Q: The target is the Halobacterial output domain-containing protein from Halolamina: MDRDNQGVAERVVGAVATVSGVDPLVLPPLYDAIDPDALDALVEGMTDGEVVFTYAECEITVTAAGVIDVEGSGPATRSAETVPTSN

The starting minibinder is: MERPVWLFEVDFRAGGYSVQLELYVTDDEPIVYFEIEDEDTDDPLLSESIIIDDDDIEDEIDFKFSDLPDEVRRLLKLAIKLVKHIVKKIKEKK

Predicted starting complex, target first:
Amino acid sequence: MDRDNQGVAERVVGAVATVSGVDPLVLPPLYDAIDPDALDALVEGMTDGEVVFTYAECEITVTAAGVIDVEGSGPATRSAETVPTSN
Amino acid sequence: MERPVWLFEVDFRAGGYSVQLELYVTDDEPIVYFEIEDEDTDDPLLSESIIIDDDDIEDEIDFKFSDLPDEVRRLLKLAIKLVKHIVKKIKEKK
């Protein structure tokens, strides 16, 4: 039962894989976008706040509570489904 | 596509301070923007942009922020570490 209690960095990869509908193993290494150890340390040390960065062409928001929000699926499709809000 | 490209942001409150740090890339350079305010007075202690190209930023942080609580300085240094990593990866792709 350690999957959800691991560092935030690993959970980011999992969240992006879920949103993108792919196996996490095919995603680019998180290390190419952000230092996963420093991210874990920053989020674990914050009591109030959030971190926002780009990974795998998604915008990632991580709160101090460890809540992860993933938006988009890359520059080509980032917010593409949301930009033409109804049209 | 010609606008500053935002790459990283952290916003946190600790030790009676509100800290915001953002990383942009313009056409030429990665730039870090800092804003640190005392929450009780809303007085900004530091608000500036710095080009990330060497180790001056860490020395500047230690010197300018020596009066901040340890918890604030530690978190700020972690944010800077993240920024430097991102910048390194951008430069490797050039």

A: None of these binders has been made or assayed; structures and binding effects alike are predictions.

Q: What happens with W6R, D11F and D42G in the binder?

A: W6 rests against target V52 and E59, D11 forms a backbone hydrogen bond with target E50, and D42 has no lasting contact. Predicted binding is essentially unchanged, so the starting design stays. R6 forms a salt bridge with target E59, perhaps offsetting the lost packing, and F11 keeps the backbone bond.

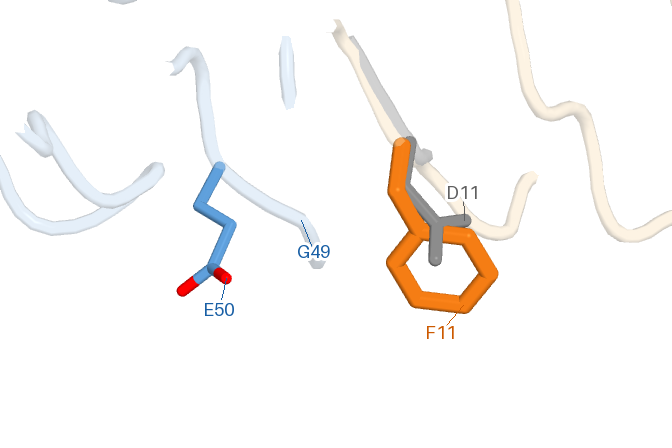
Binder D11F beside target G49 and E50, with the old side chain gray, the new orange and target residues blue. In every panel, a dashed line is a polar contact in that particular model; the description keeps to bonds found in a majority of the models.

Q: What about E9W, L75T and K89R?

A: E9 pairs with target V52 through the backbone, L75 lies against target L42, G45 and M46, and K89 meets target Y31 and salt-bridges D32. The calculation disfavors this mutant, and it is dropped. W9 adds packing on V52, T75 trades its packing for a hydrogen bond to G45's backbone, and R89 keeps the bridge but packs less against D32. No single change can be blamed.

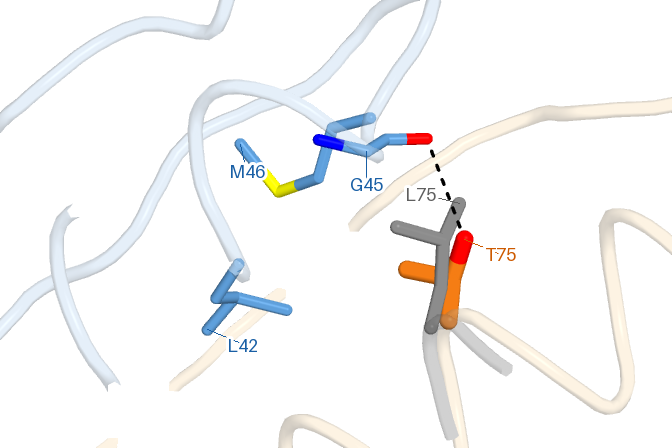
Binder L75T with target L42, G45 and M46.

Q: And F8L, D11F and P44I?

A: F8, on the first strand, presses against target I34 and V51, D11 pairs with target E50, and loop residue P44 has no steady contact. The mutant is predicted to boost binding and becomes the best design so far. L8 only grazes the target, F11 keeps the pairing, and binder L82 loses packing on target D35 and L42. These contacts do not explain the gain.

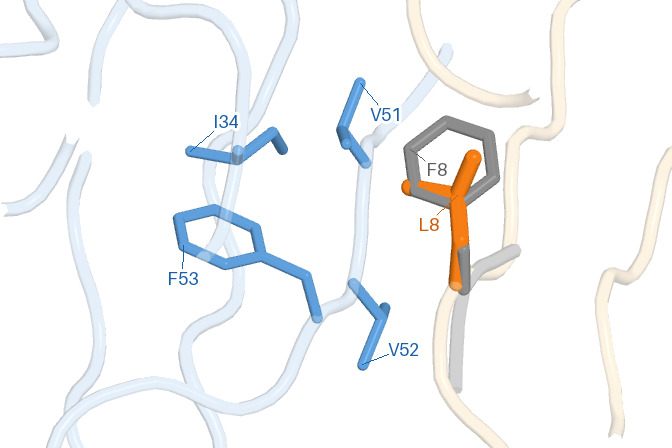
Binder F8L with target I34, V51, V52 and F53.

Q: How do A79S and K81R fare?

A: On the second helix, A79 brushes target L42 and K81 leans on target A38. The calculation is indifferent, and neither is kept. S79 still brushes L42, while R81 adds a salt bridge to target D35, possibly worth little because water competes for both charges.

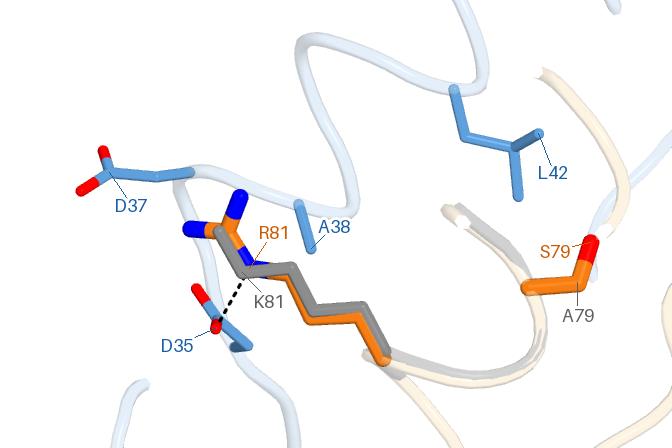
Binder K81R and A79S with target D35, D37, A38 and L42.

Q: What of L75N with L82I?

A: L75 covers target L42, G45 and M46, and L82 sits against target I34, A38 and L39. Predicted binding holds level, so both leucines stay. N75 retains only L42, and I82 exchanges L39 for L42, suggesting that a similar hydrophobic side chain can serve at 82.

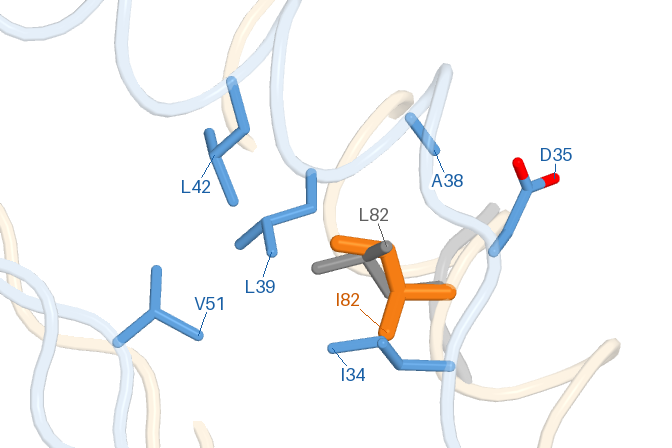
Binder L82I with target I34, A38, L39 and L42.

Q: What do L8V, V10L and K89V do?

A: L8 touches the target lightly, V10 nestles against target L42 and V51, and K89 engages target Y31 and D32. The changes are predicted to destabilize the complex and are discarded. V8 remains marginal, L10 loses L42, and V89 loses the salt bridge. Binder R13 also stops packing on target D48. New contacts from binder K81 and I86 apparently cannot compensate.

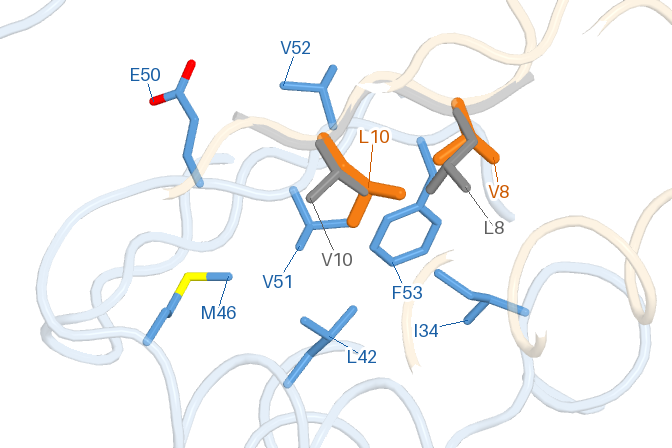
Binder V10L and L8V with target L42, V51, V52 and F53.

Q: And E9Q, L75Q and K81L?

A: E9 pairs with target V52, L75 spans target L42, G45 and M46, and K81 contacts target A38. Computed binding hardly moves, and nothing is adopted. Q9 preserves the pairing, Q75 touches L42 and hydrogen-bonds to G45's backbone, and L81 scarcely reaches A38. These positions seem tolerant.

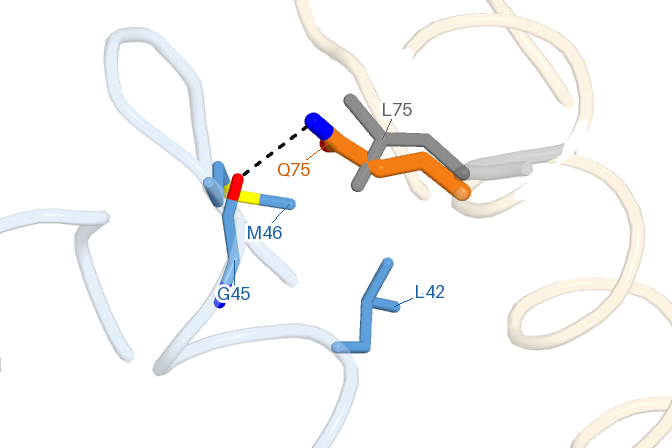
Binder L75Q with target L42, G45 and M46.

Q: How about L8W and H85Y?

A: L8 skims target I34 and V51 to F53. H85 lies against target Y31, I34 and D35, hydrogen-bonding to Y31's backbone. This pair is predicted to diminish binding and is set aside. Yet W8 now packs against V51 and F53, and Y85 keeps histidine's contacts. The larger rings may strain the fit, though the contacts alone show no cause.

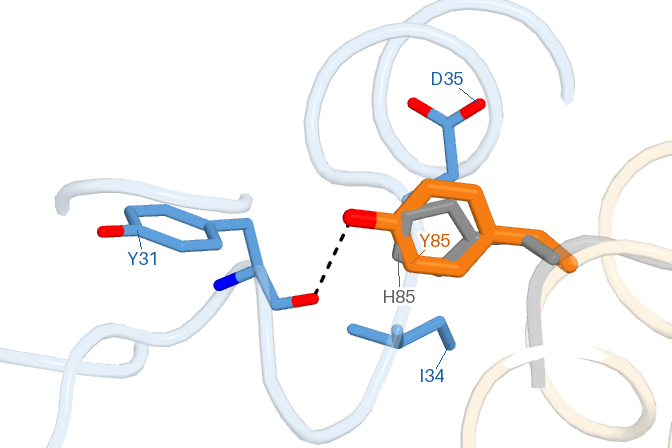
Binder H85Y with target Y31, I34 and D35.

Q: What follows from V10A, H85K and K89E?

A: V10 contacts target L42 and V51, H85 contacts target Y31, I34 and D35, and K89 bridges to target D32. The mutant is disfavored by the calculation and left behind. A10 loses its packing, K85 keeps histidine's contacts and adds D32, and E89 puts a negative charge beside that aspartate. Repulsion and lost hydrophobic packing are both plausible causes.

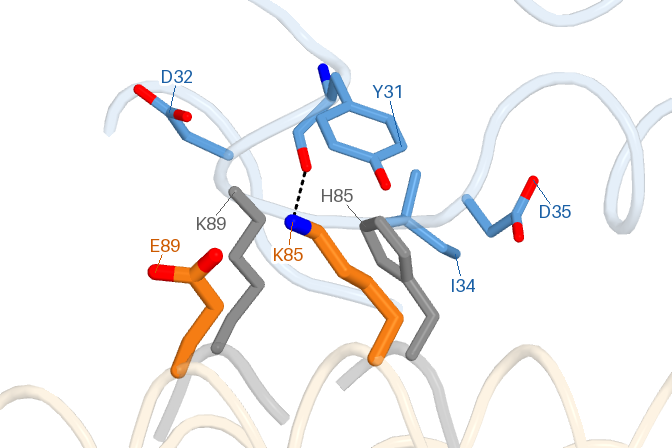
Binder H85K and K89E with target Y31, D32, I34 and D35.

Q: And L7F, E9Q and K81N?

A: L7 grazes target V52 to T54, E9 pairs with target V52, and K81 rests on target A38. The predicted effect is neutral, so the best design so far stands. F7 remains peripheral and N81 barely reaches A38. Q9 keeps the pairing, presumably because it needs only backbone atoms.

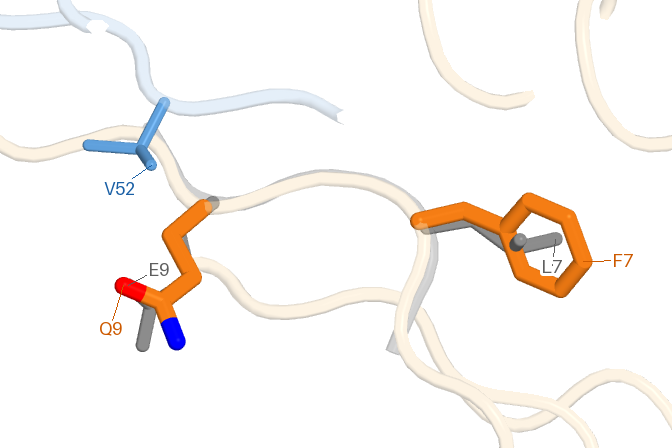
Binder E9Q and L7F with target V52.

Q: What about M1S with L75N?

A: M1 has no lasting contact, while L75 meets target L42, G45 and M46. The calculation favors this mutant, making it the best design so far. S1 stays unengaged and N75 packs only against L42, so the contacts offer no explanation. L75N was neutral alongside L82I, and neither change here can take sole credit.

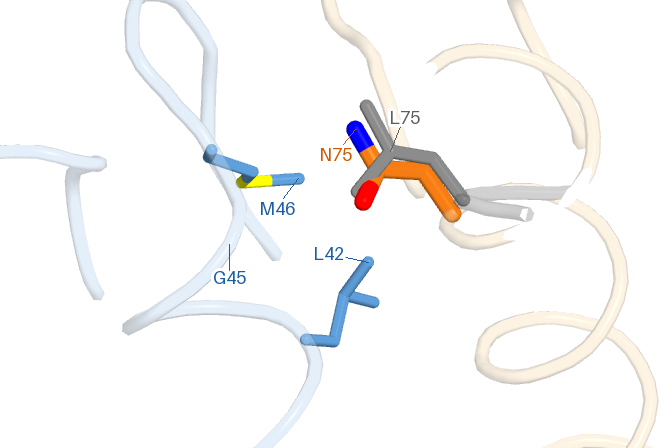
Binder L75N with target L42, G45 and M46.

Q: How do E35F, D62K and K94Q fare?

A: Binder E35 is on the third strand, D62 on the first helix and K94 at the chain's end, all without steady target contact. Together the changes are predicted to stabilize the complex, and all carry forward. The new residues make no steady contact either. Reduced negative charge might suit this acidic target, but that is conjecture.

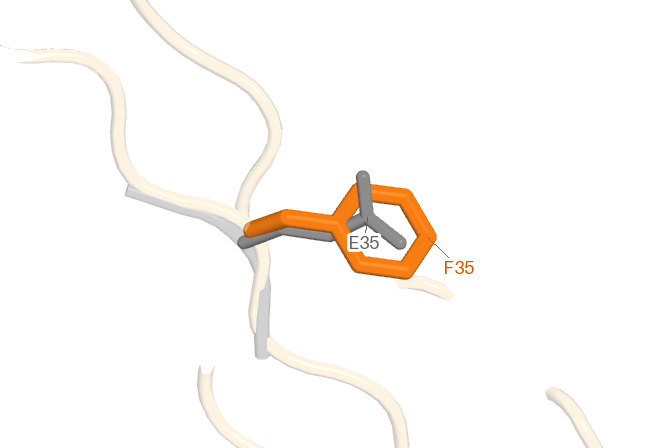
Binder E35F, with no target residue near enough to draw.

Q: And E29K, D42G and D56T?

A: These binder residues, on the third strand, a loop and the first helix, have no persistent target contact. Predicted binding stays about the same, and none is retained. The replacements also leave the target alone, so removing negative charge does not appear to help everywhere.

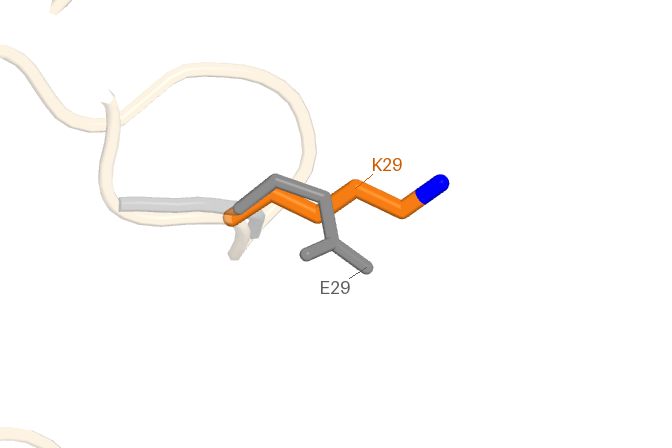
Binder E29K, with the old binder overlaid on the new pose and no target residue near enough to draw.

Q: What happens with F12L, N75F and L82Y?

A: F12 rests on target M46, N75 on target L42, and L82 on target I34, A38 and L39. This mutant is predicted to diminish binding sharply and is rejected. It cannot be placed reliably on the target, so its contacts are unknown. Tyrosine may crowd the hydrophobic site around binder position 82, but either other change could be responsible.

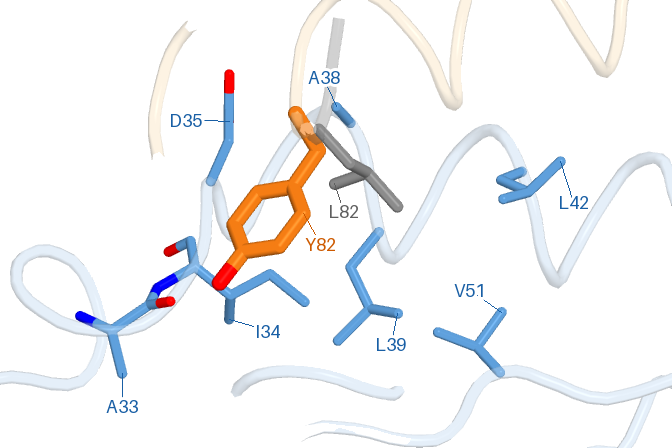
Binder L82Y, overlaid on the earlier design's pose, with target I34, A38, L39 and L42.

Q: What of E9M, K81A and H85F?

A: E9 pairs with target V52, K81 touches target A38, and H85 hydrogen-bonds to target Y31 while packing there and on I34 and D35. The calculation shows no real preference, so nothing carries forward. M9 adds packing on V52, A81 loses contact, and F85 keeps the packing without the hydrogen bond. Binder K89 also loses its bridge to target D32, so these polar contacts may be dispensable or offset here.

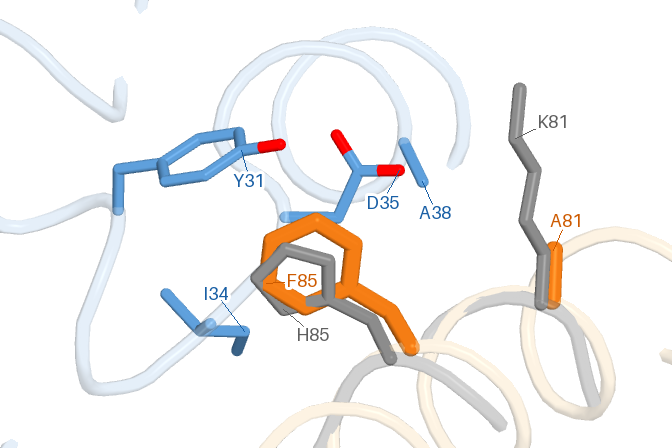
Binder H85F and K81A with target Y31, I34, D35 and A38.

Q: And E9R with L76I?

A: E9 pairs with target V52, and L76, on the second helix, has no steady contact. Expected binding is little altered, and neither is kept. R9 maintains the pairing and I76 stays unengaged. Tolerating a charge reversal suggests that position 9 works mainly through its backbone.

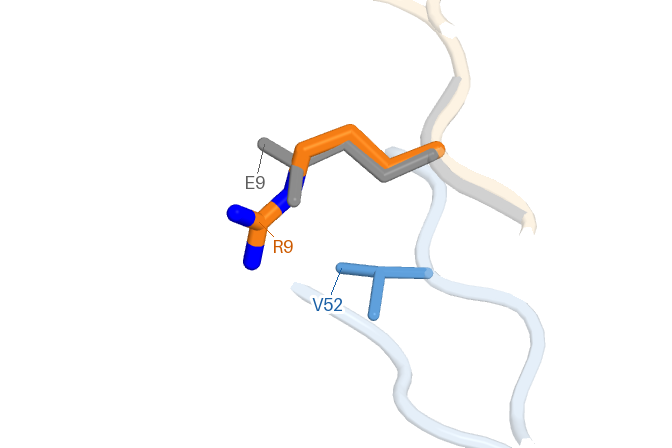
Binder E9R with target V52.

Q: Which design comes out best overall?

A: The one carrying M1S, F8L, D11F, E35F, P44I, D62K, L75N and K94Q, which has a confidently modelled interface and is strongly favored over the start: SERPVWLLEVFFRAGGYSVQLELYVTDDEPIVYFFIEDEDTDDILLSESIIIDDDDIEDEIKFKFSDLPDEVRRNLKLAIKLVKHIVKKIKEKQ

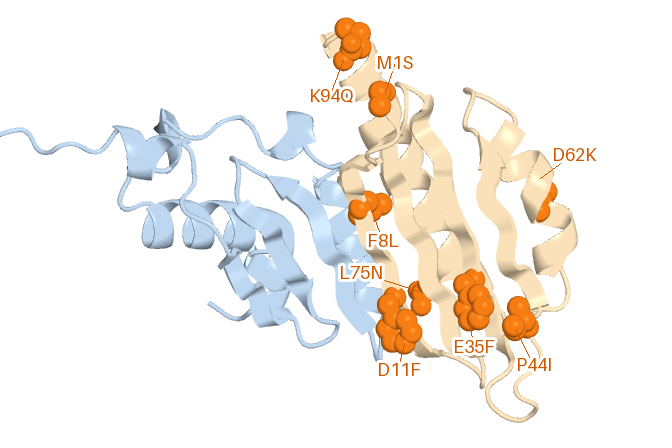
The whole final complex, with the target pale blue, the binder pale orange and side chains that differ from the start as orange spheres.

Q: What does this target want from a binder?

A: The predictions favor a strand whose positions 9, 11 and 13 pair with the backbone of target V52, E50 and D48. Side chains at 9 and 11 can vary, while R13 adds a salt bridge to D48. Between them, hydrophobic V10 and F12 cover target L42, V51 and M46.

On the binder's helix, they favor aliphatic residues at 78 and 82 against target I34, A38, L39, A41 and L42, histidine or perhaps phenylalanine at 85 beside target Y31, and lysine at 89 near target D32. Binder position 81 is permissive, and 75 accepts a polar amide.

The calculation disfavors mutants that resize V10 while replacing K89, combine W8 with Y85, or combine W9, T75 and R89, and above all the one joining L12, F75 and Y82. These warnings apply to combinations, as do the predicted gains, which come without any evident increase in contact with the target.